# A nanobody interface on a streptococcal TetR family regulator

The surface covered by the nanobody was a largely helical face of a TetR family transcriptional regulator from Streptococcus, where a patch of nonpolar side chains lay among lysines, glutamates and glutamines. The target sequence may represent one domain of the protein.

Target sequence: MSYFEERFQQIYEKFLFSLKIYSYDSSRREACYQDCLGEMDSLFLRHDTHDLFAKKLLDCKNAFQRKVKKAYLGI

Starting nanobody (VHH): QVQLQESGGGLVQAGGSLRLSCKASGITSSSYIITWYRQAPGKERELVALISSSGLIGTVDSVKGRFTISRDNVQNTVYLEMNNLKPEDTAVYYCNALEVDSLVDYWGQGTQVTVSS

Folding the sequences together gives this model.
């Protein structure tokens, strides 16, 4: 679980980094947002997860994607 | 309380070099982004370079190849090494720290860089 939290955190930080770079370019900001969401979905979908972990991993992904949306709307 | 202190600014001739420092205190988060901005008189503040706690680095095209951003984790200090300085680099340079999880940011007071021709 901590491995996946770290990976989601890295994806989220990369997204914030990109938002700061593209502060005046709404189309690039939107592309970064969609890419971030997709990268998190791919990490979840490609993971060879036992059923026991699947719900926890999904909840973690959803929590990070809520953070992504909050950051996108607020910065 | 988070505090940022810039240092290393000054007066230098064109072609010269300076190293700016941004020392952070009170940051307890393991996840942050440090950004250098600059603002010349009569101009809007512009992003120059940024570095994340995970090691991501970005620089704007106008300073690429001349400015290098780096971090010393032991000293909790981020550096901006500025080489081949030009008069158009003259500005007040500001350090910004964004705590990634809270989205709260902090600003230093700025340090003046003046490049004479």
């Amino acid at each position: 679980m901590s491995y996946f939290e770290e990976r989601f955190q890295q994806i989220y930080e990369k997204f914030l980094f990109s938002l700061k770079i593209y502060s005046y370019d709404s189309s690039r900001r939107e592309a970064c947002y969609q890419d971030c969401l997709g990268e998190m979905d791919s990490l979840f979908l490609r993971h060879d997860t036992h059923d026991l972990f699947a719900k926890k991993l999904l909840d973690c992904k959803n929590a990070f994607q809520r953070k992504v949306k909050k950051a996108y709307l607020g910065i | 309380q988070v505090q940022l202190q810039e240092s290393g600014g000054g007066l230098v001739q064109a072609g010269g070099s300076l190293r700016l420092s941004c020392k952070a205190s009170g940051i307890t988060s393991s996840s942050y982004i440090i950004t250098w901005y600059r603002q010349a008189p009569g101009k809007e503040r512009e992003l120059v370079a940024l570095i994340s706690s995970s090691g991501l680095i970005g620089t704007v095209d106008s300073v690429k190849g001349r400015f290098t951003i780096s971090r010393d984790n032991v000293q909790n200090t981020v550096y901006l090494e500025m080489n081949n300085l030009k008069p158009e680099d003259t500005a007040v340079y500001y350090c910004n720290a964004l705590e990634v999880d809270s989205l709260v940011d902090y600003w230093g007071q700025g340090t003046q860089v003046t490049v004479s021709s």

All structures and effects on binding described here were predicted by computation, and none was measured in the laboratory. Residues are numbered sequentially along each chain, without an antibody numbering scheme. Each step introduced substitutions into the incumbent, the best design up to that point, and only a predicted improvement was carried forward.

In the starting model, binder I33, L50, S52 and L56 gathered around target F17, while binder Y37 and N96 formed hydrogen bonds to target K20. CDR3 also reached target Q9, Y12, E13, L16, K67 and A71.

## Contacts around target F17, K20 and K67

The first step combined S52G+D101T. In CDR2, S52 had rested against target F17, while D101 in CDR3 had made a hydrogen bond to target Q9 and a salt bridge with K67. The variant came out behind in the prediction and could not be placed reliably on the target. Glycine may have loosened CDR2, or threonine may have served the polar site less well, but the effects could not be separated.

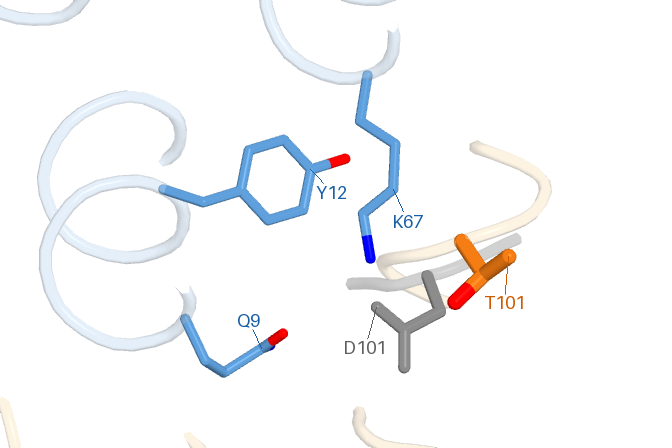
D101T beside target Q9, Y12 and K67, with the old side chain in gray, the new one in orange and target residues in blue. The close-ups each come from a single predicted structure, whose polar contacts are dashed; a bond that most other predictions lack is treated as absent in the text.

The second step, N96G, removed a CDR3 amide that had hydrogen-bonded to target K20. This was predicted to weaken binding. G96 made no stable contact, and binder T35, L47 and L50 all lost their packing against that lysine, although binder D105 gained a salt bridge to it. The asparagine probably helped hold K20 where its neighbours could enclose it.

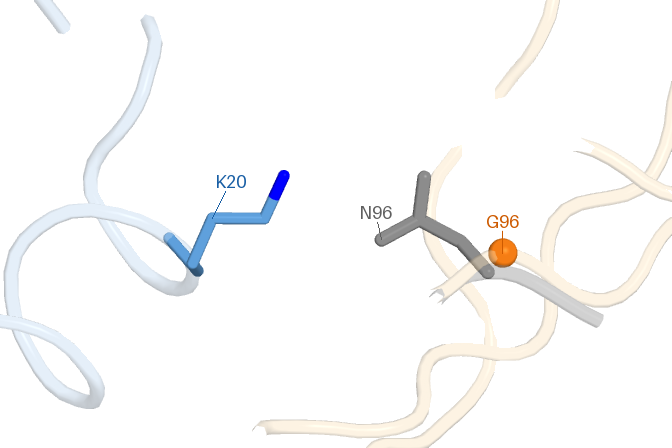
N96G beside target K20.

In the third step, D101Y put an aromatic ring in place of the aspartate that engaged target Q9 and K67. The result was a poorer predicted binder with no dependable binding geometry. A bulky ring may be ill suited to a site where a short side chain had met both polar partners.

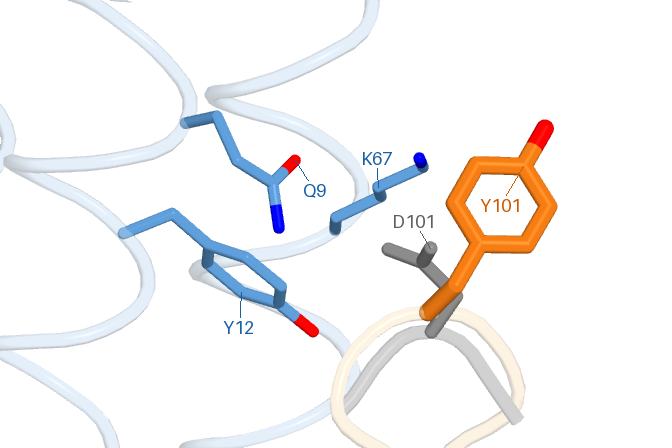
D101Y with target Q9, Y12 and K67.

The fourth step, T35V+L50S, altered a CDR1 threonine lying against target K20 and a CDR2 leucine spanning target F17, K20 and I21. It produced a predicted loss. V35 only grazed K20, and S50 retained F17 alone. Binder L98 and D105 picked up contacts with K20, but binder L47 lost its own, and D101 lost its salt bridge to target K67. Thinner coverage of the nonpolar patch was a plausible cause, though neither substitution was tested alone.

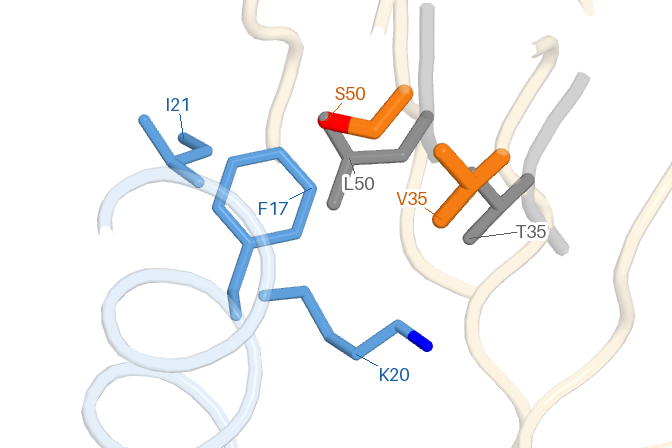
L50S and T35V near target F17, K20 and I21.

The fifth step, T35D+L56D, changed the same threonine beside target K20, along with a CDR2 leucine that lay across target K14 and F17. The variant fell far behind in the prediction, and its placement was uncertain. Although both positions faced lysines, the original contacts had been packing contacts. The cost of stripping water from carboxylates there may have exceeded any attraction between the charges.

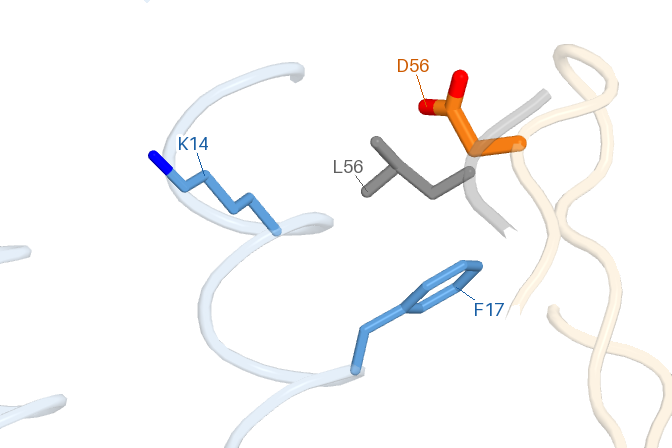
L56D next to target K14 and F17.

## The polar rim and the adjoining nonpolar patch

In the sixth step, D105E lengthened an acidic CDR3 residue that had no persistent target contact in the incumbent. The variant came out ahead in the prediction and became the incumbent. E105 formed a salt bridge with target K20, while binder L47 lost contact with that lysine. The extra methylene probably let the carboxylate reach the amino group more readily.

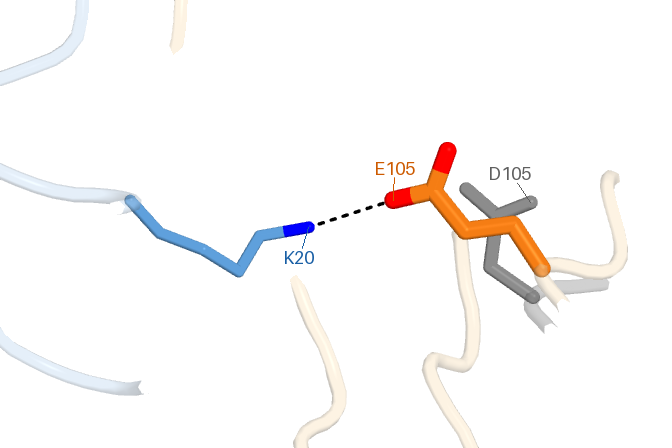
D105E beside target K20.

The seventh step introduced S53G+S54R into CDR2. S53 had made no lasting contact, and S54 by then only brushed target E13. A large predicted gain followed, and both substitutions were kept. R54 formed salt bridges with target E6 and E13 and lay along Q10 and E13, whereas G53 remained without a stable partner. Binder D101 regained a hydrogen bond to target Q9, and binder V100 lost its packing against target Y12. The long, positive arginine appeared well matched to this acidic stretch, although glycine may also have helped the loop adjust.

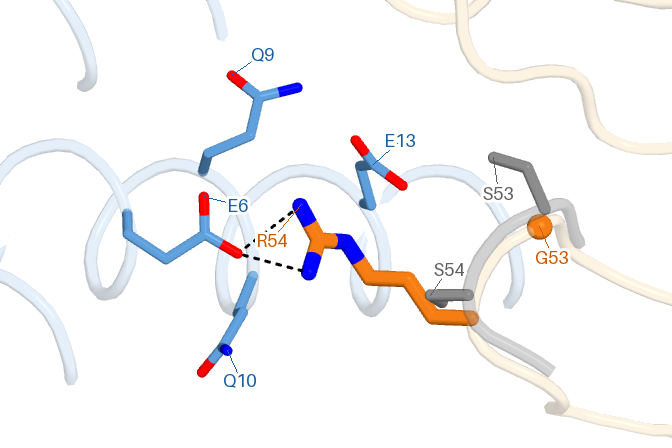
S54R and S53G with target E6, Q9, Q10 and E13.

The eighth step, L50R, placed arginine at a CDR2 position then in contact with target F17 and I21. This was a far poorer predicted binder, for which no reliable complex emerged. A positive charge on a nonpolar patch, close to target K20, would probably be both poorly solvated and repelled.

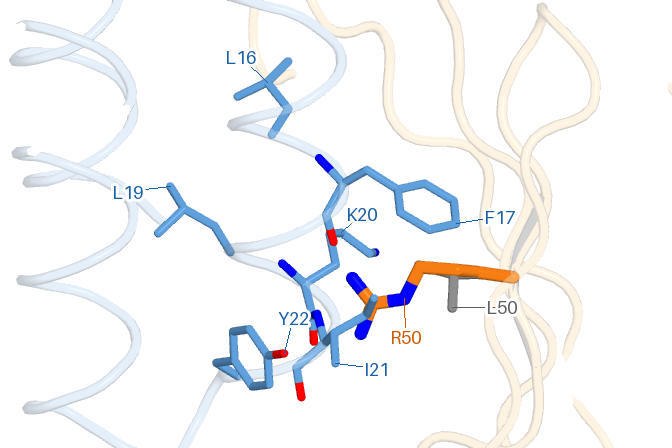
L50R laid onto the earlier design's pose, with target L16, F17, L19, K20, I21 and Y22.

## CDR2 and CDR3 around target Q9 and E13

The ninth step, R54L+D101Y, replaced the arginine paired with target E6 and E13 and the aspartate bound to target Q9 and K67. The predicted loss was large. L54 kept only packing against E13, Y101 merely leaned on Q9, and binder S31 lost its hydrogen bond to E13. Removing polar partners from both loops at once probably accounted for the decline.

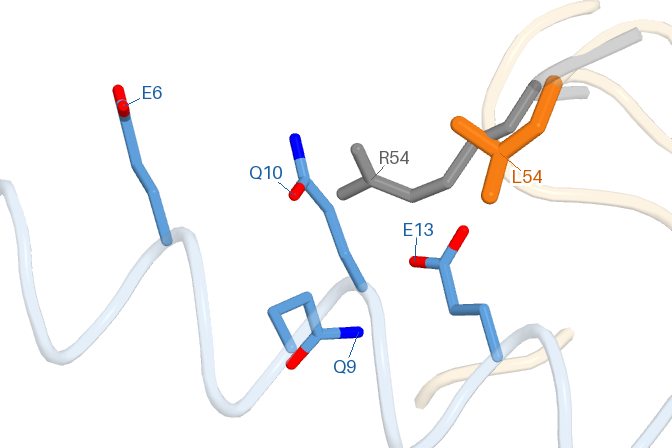
R54L among target E6, Q9, Q10 and E13.

The tenth step, L98V+D101E, shortened a CDR3 leucine resting on target K20 and lengthened the aspartate facing target Q9 and K67. Together they were predicted to weaken binding. V98 scarcely reached K20, and binder E105 lost its salt bridge there. E101 kept both polar interactions but brought its charge close to target E13. Either a looser hold on the lysine or repulsion between the glutamates could have contributed.

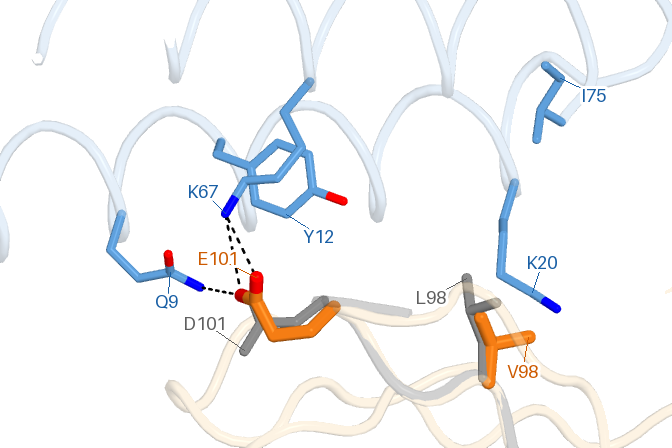
D101E and L98V with target Q9, Y12, K20, K67 and I75.

In the eleventh step, R54H+L98A changed the arginine that contacted target E6, Q10 and E13, and the leucine beside target K20. The variant came out far behind in the prediction, with no trustworthy arrangement from which to read contacts. Histidine is shorter than arginine and mostly uncharged at neutral pH, and alanine offers little packing surface, so both sites may have suffered.

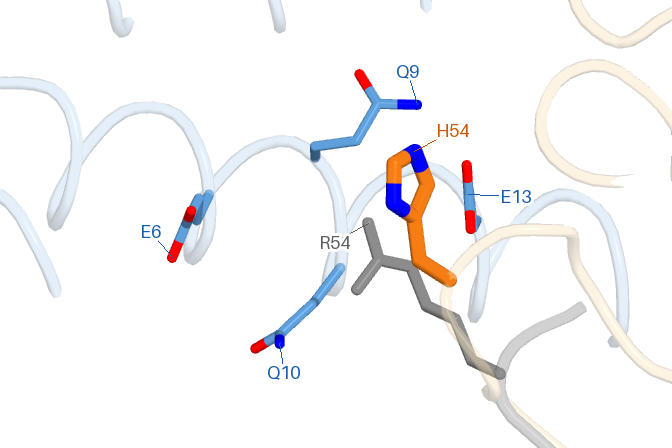
R54H near target E6, Q9, Q10 and E13.

The twelfth step, L98F+D101N, enlarged the residue against target K20 and neutralised the one engaging target Q9 and K67. It gave a poorer predicted binder. F98 touched target L16, K20 and I75, and N101 hydrogen-bonded to Q9 and K67 without a salt bridge. Binder I33 gained contact with K20, but binder L103 lost target L16, and binder S31 lost its hydrogen bond to target E13. The ring may have displaced its neighbours, although this step alone could not distinguish that from the loss of charge.

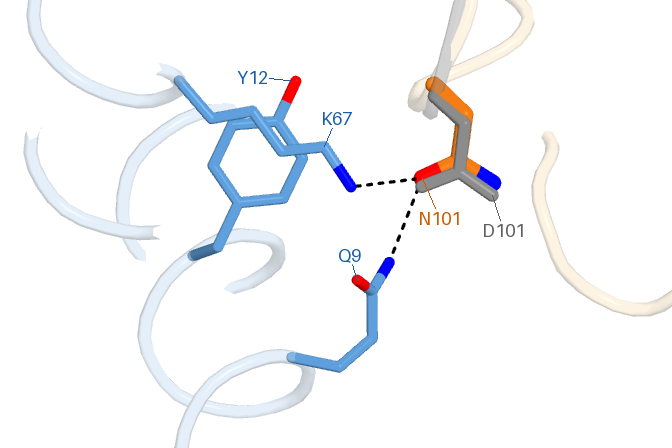
D101N beside target Q9, Y12 and K67.

## Along the target helix from Q9 to I21

The thirteenth step made L56M+G58H in CDR2, where L56 had covered target K14 and F17 and G58 had only skimmed F17. The pair was predicted to strengthen binding and entered the incumbent. M56 preserved the leucine's contacts, while H58 settled against target F17 and I21. Fuller coverage of the nonpolar patch by the histidine ring was a likely explanation, but a contribution from the flexible methionine could not be excluded.

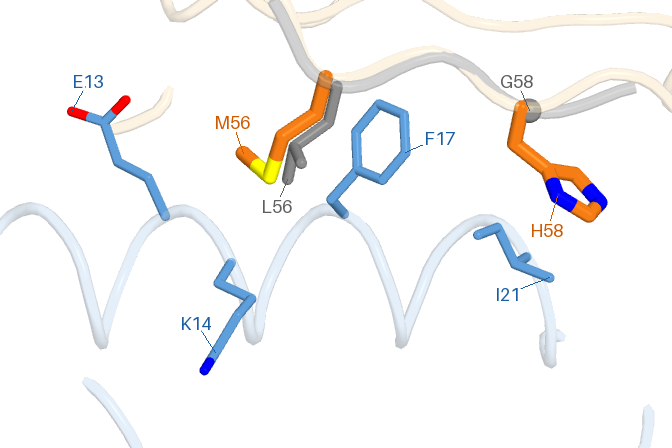
L56M and G58H with target E13, K14, F17 and I21.

The fourteenth step was R54F+V100L. R54 had bridged target E6 and E13, while V100 in CDR3 had touched target E13 and L16 and made a backbone hydrogen bond to Y12. The outcome was a predicted loss. L100 reproduced the valine's contacts, and F54 lay against target Q9, Q10 and E13, with a backbone hydrogen bond to E13. Binder S52 gained contacts with E13 and binder T35 with target K20, but D101 lost its bond to target Q9. The added contacts apparently did not compensate for the missing salt bridges.

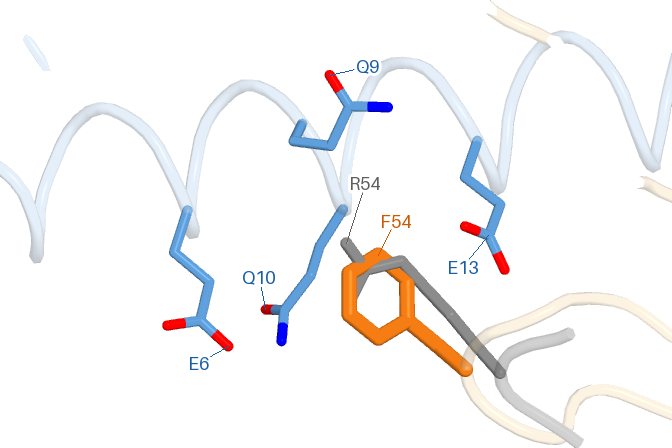
R54F beside target E6, Q9, Q10 and E13.

In the fifteenth step, D101N alone replaced the aspartate that hydrogen-bonded to target Q9 and paired with K67. Predicted binding was essentially unchanged, and the incumbent kept its aspartate. N101 hydrogen-bonded to both target residues, suggesting that compact size and polarity mattered more here than charge. This also pointed to L98F as the likelier liability in the twelfth step, although the background had since changed.

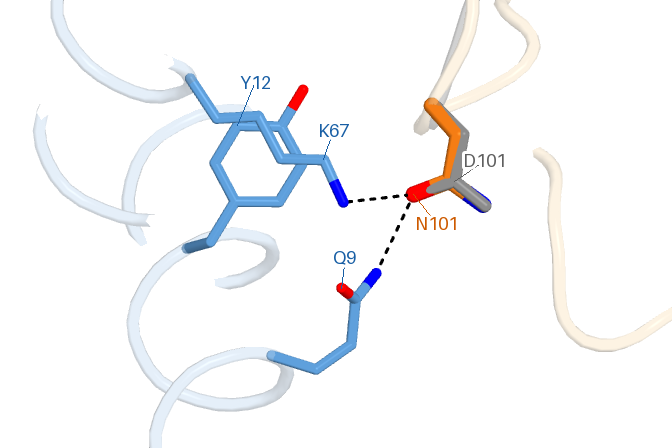
D101N with target Q9, Y12 and K67.

The sixteenth step, L50W, exchanged the leucine contacting target F17, K20 and I21 for tryptophan. This was predicted to weaken binding greatly, and the nanobody could not be positioned with confidence. The indole was probably too large for the space, implying that the site selected for shape as well as nonpolar character.

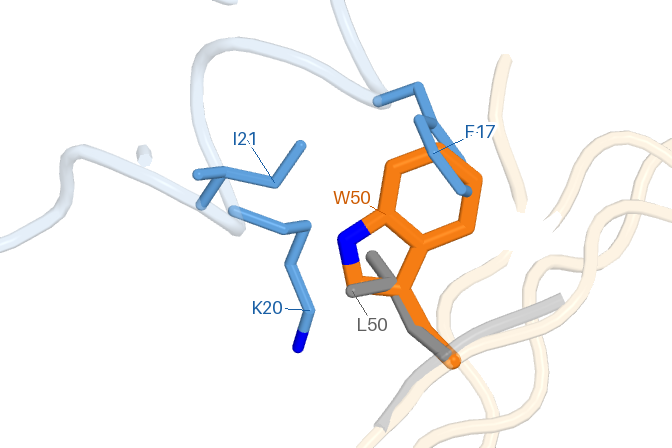
L50W superimposed on the earlier design's pose, with target F17, K20 and I21.

The seventeenth step, L50E+V100K, introduced charges at the leucine beside target F17, K20 and I21 and the valine beside target Y12, E13 and L16. A far poorer predicted binder resulted, without a credible bound arrangement. Each new charge had a potential partner nearby, but each also replaced a side chain covering nonpolar surface, where burying a charge was likely to be costly.

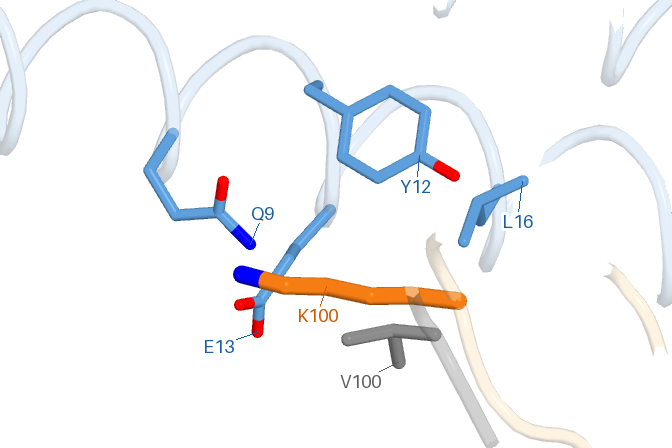
V100K laid onto the earlier design's pose, with target Q9, Y12, E13 and L16.

The eighteenth step, I57Y, changed a CDR2 residue in marginal contact with target F17. The variant came out about level in the prediction and was not adopted. Y57 was just as peripheral to F17, suggesting that the side chain here contributed little to the interface.

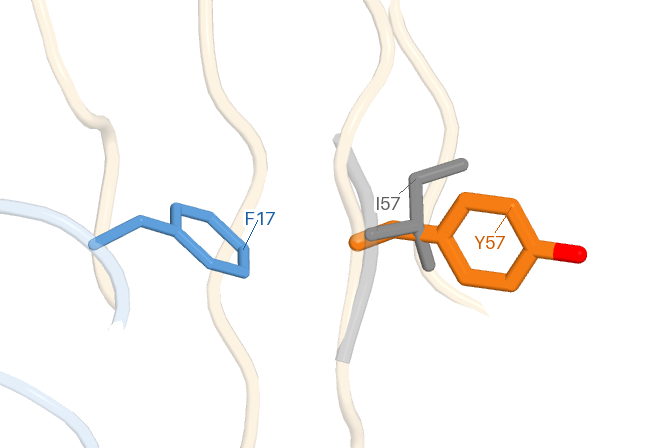
I57Y near target F17.

## The interface as a whole

The best design carried S53G+S54R+L56M+G58H+D105E, accumulated in the sixth, seventh and thirteenth steps. It was a far better predicted binder than the starting nanobody, and its interface was modelled with confidence.

Final sequence: QVQLQESGGGLVQAGGSLRLSCKASGITSSSYIITWYRQAPGKERELVALISGRGMIHTVDSVKGRFTISRDNVQNTVYLEMNNLKPEDTAVYYCNALEVDSLVEYWGQGTQVTVSS

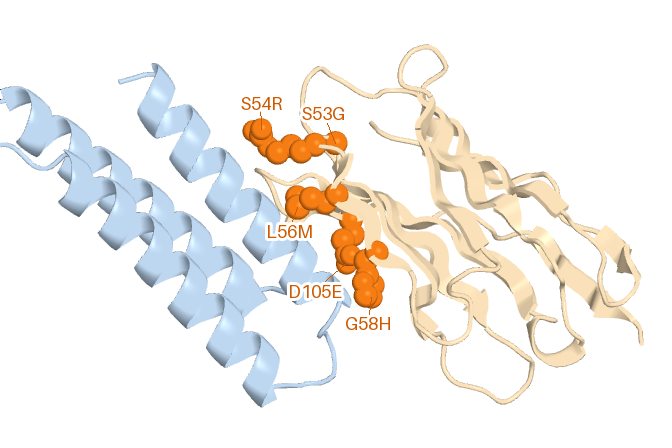
The whole final complex, with the target in pale blue, the binder in pale orange and side chains that differ from the start as orange spheres.

The predictions favored close, uncharged packing over target L16, F17 and I21, supplied by binder I33, L50, S52, M56, H58, V100 and L103. Leucine suited binder position 50, since every variant with a smaller, larger or charged residue there fell behind. Target K20 was best accommodated by a mixed surround of binder residues, with L50 and L98 against its side chain, hydrogen bonds from Y37 and N96, and a glutamate at 105 long enough to pair with its charge.

At the rim, the models favored a long, positive side chain at binder position 54, where arginine reached target E6 and E13. Binder position 101 called for a short polar residue, aspartate or asparagine, facing target Q9 and K67. The changes to avoid, on this computed evidence, were adding charge at the binder's packing positions, removing the amide at 96 and placing large rings at 50 or 101. Replacing R54 or resizing L98 was also disfavored, although those substitutions were examined only in pairs.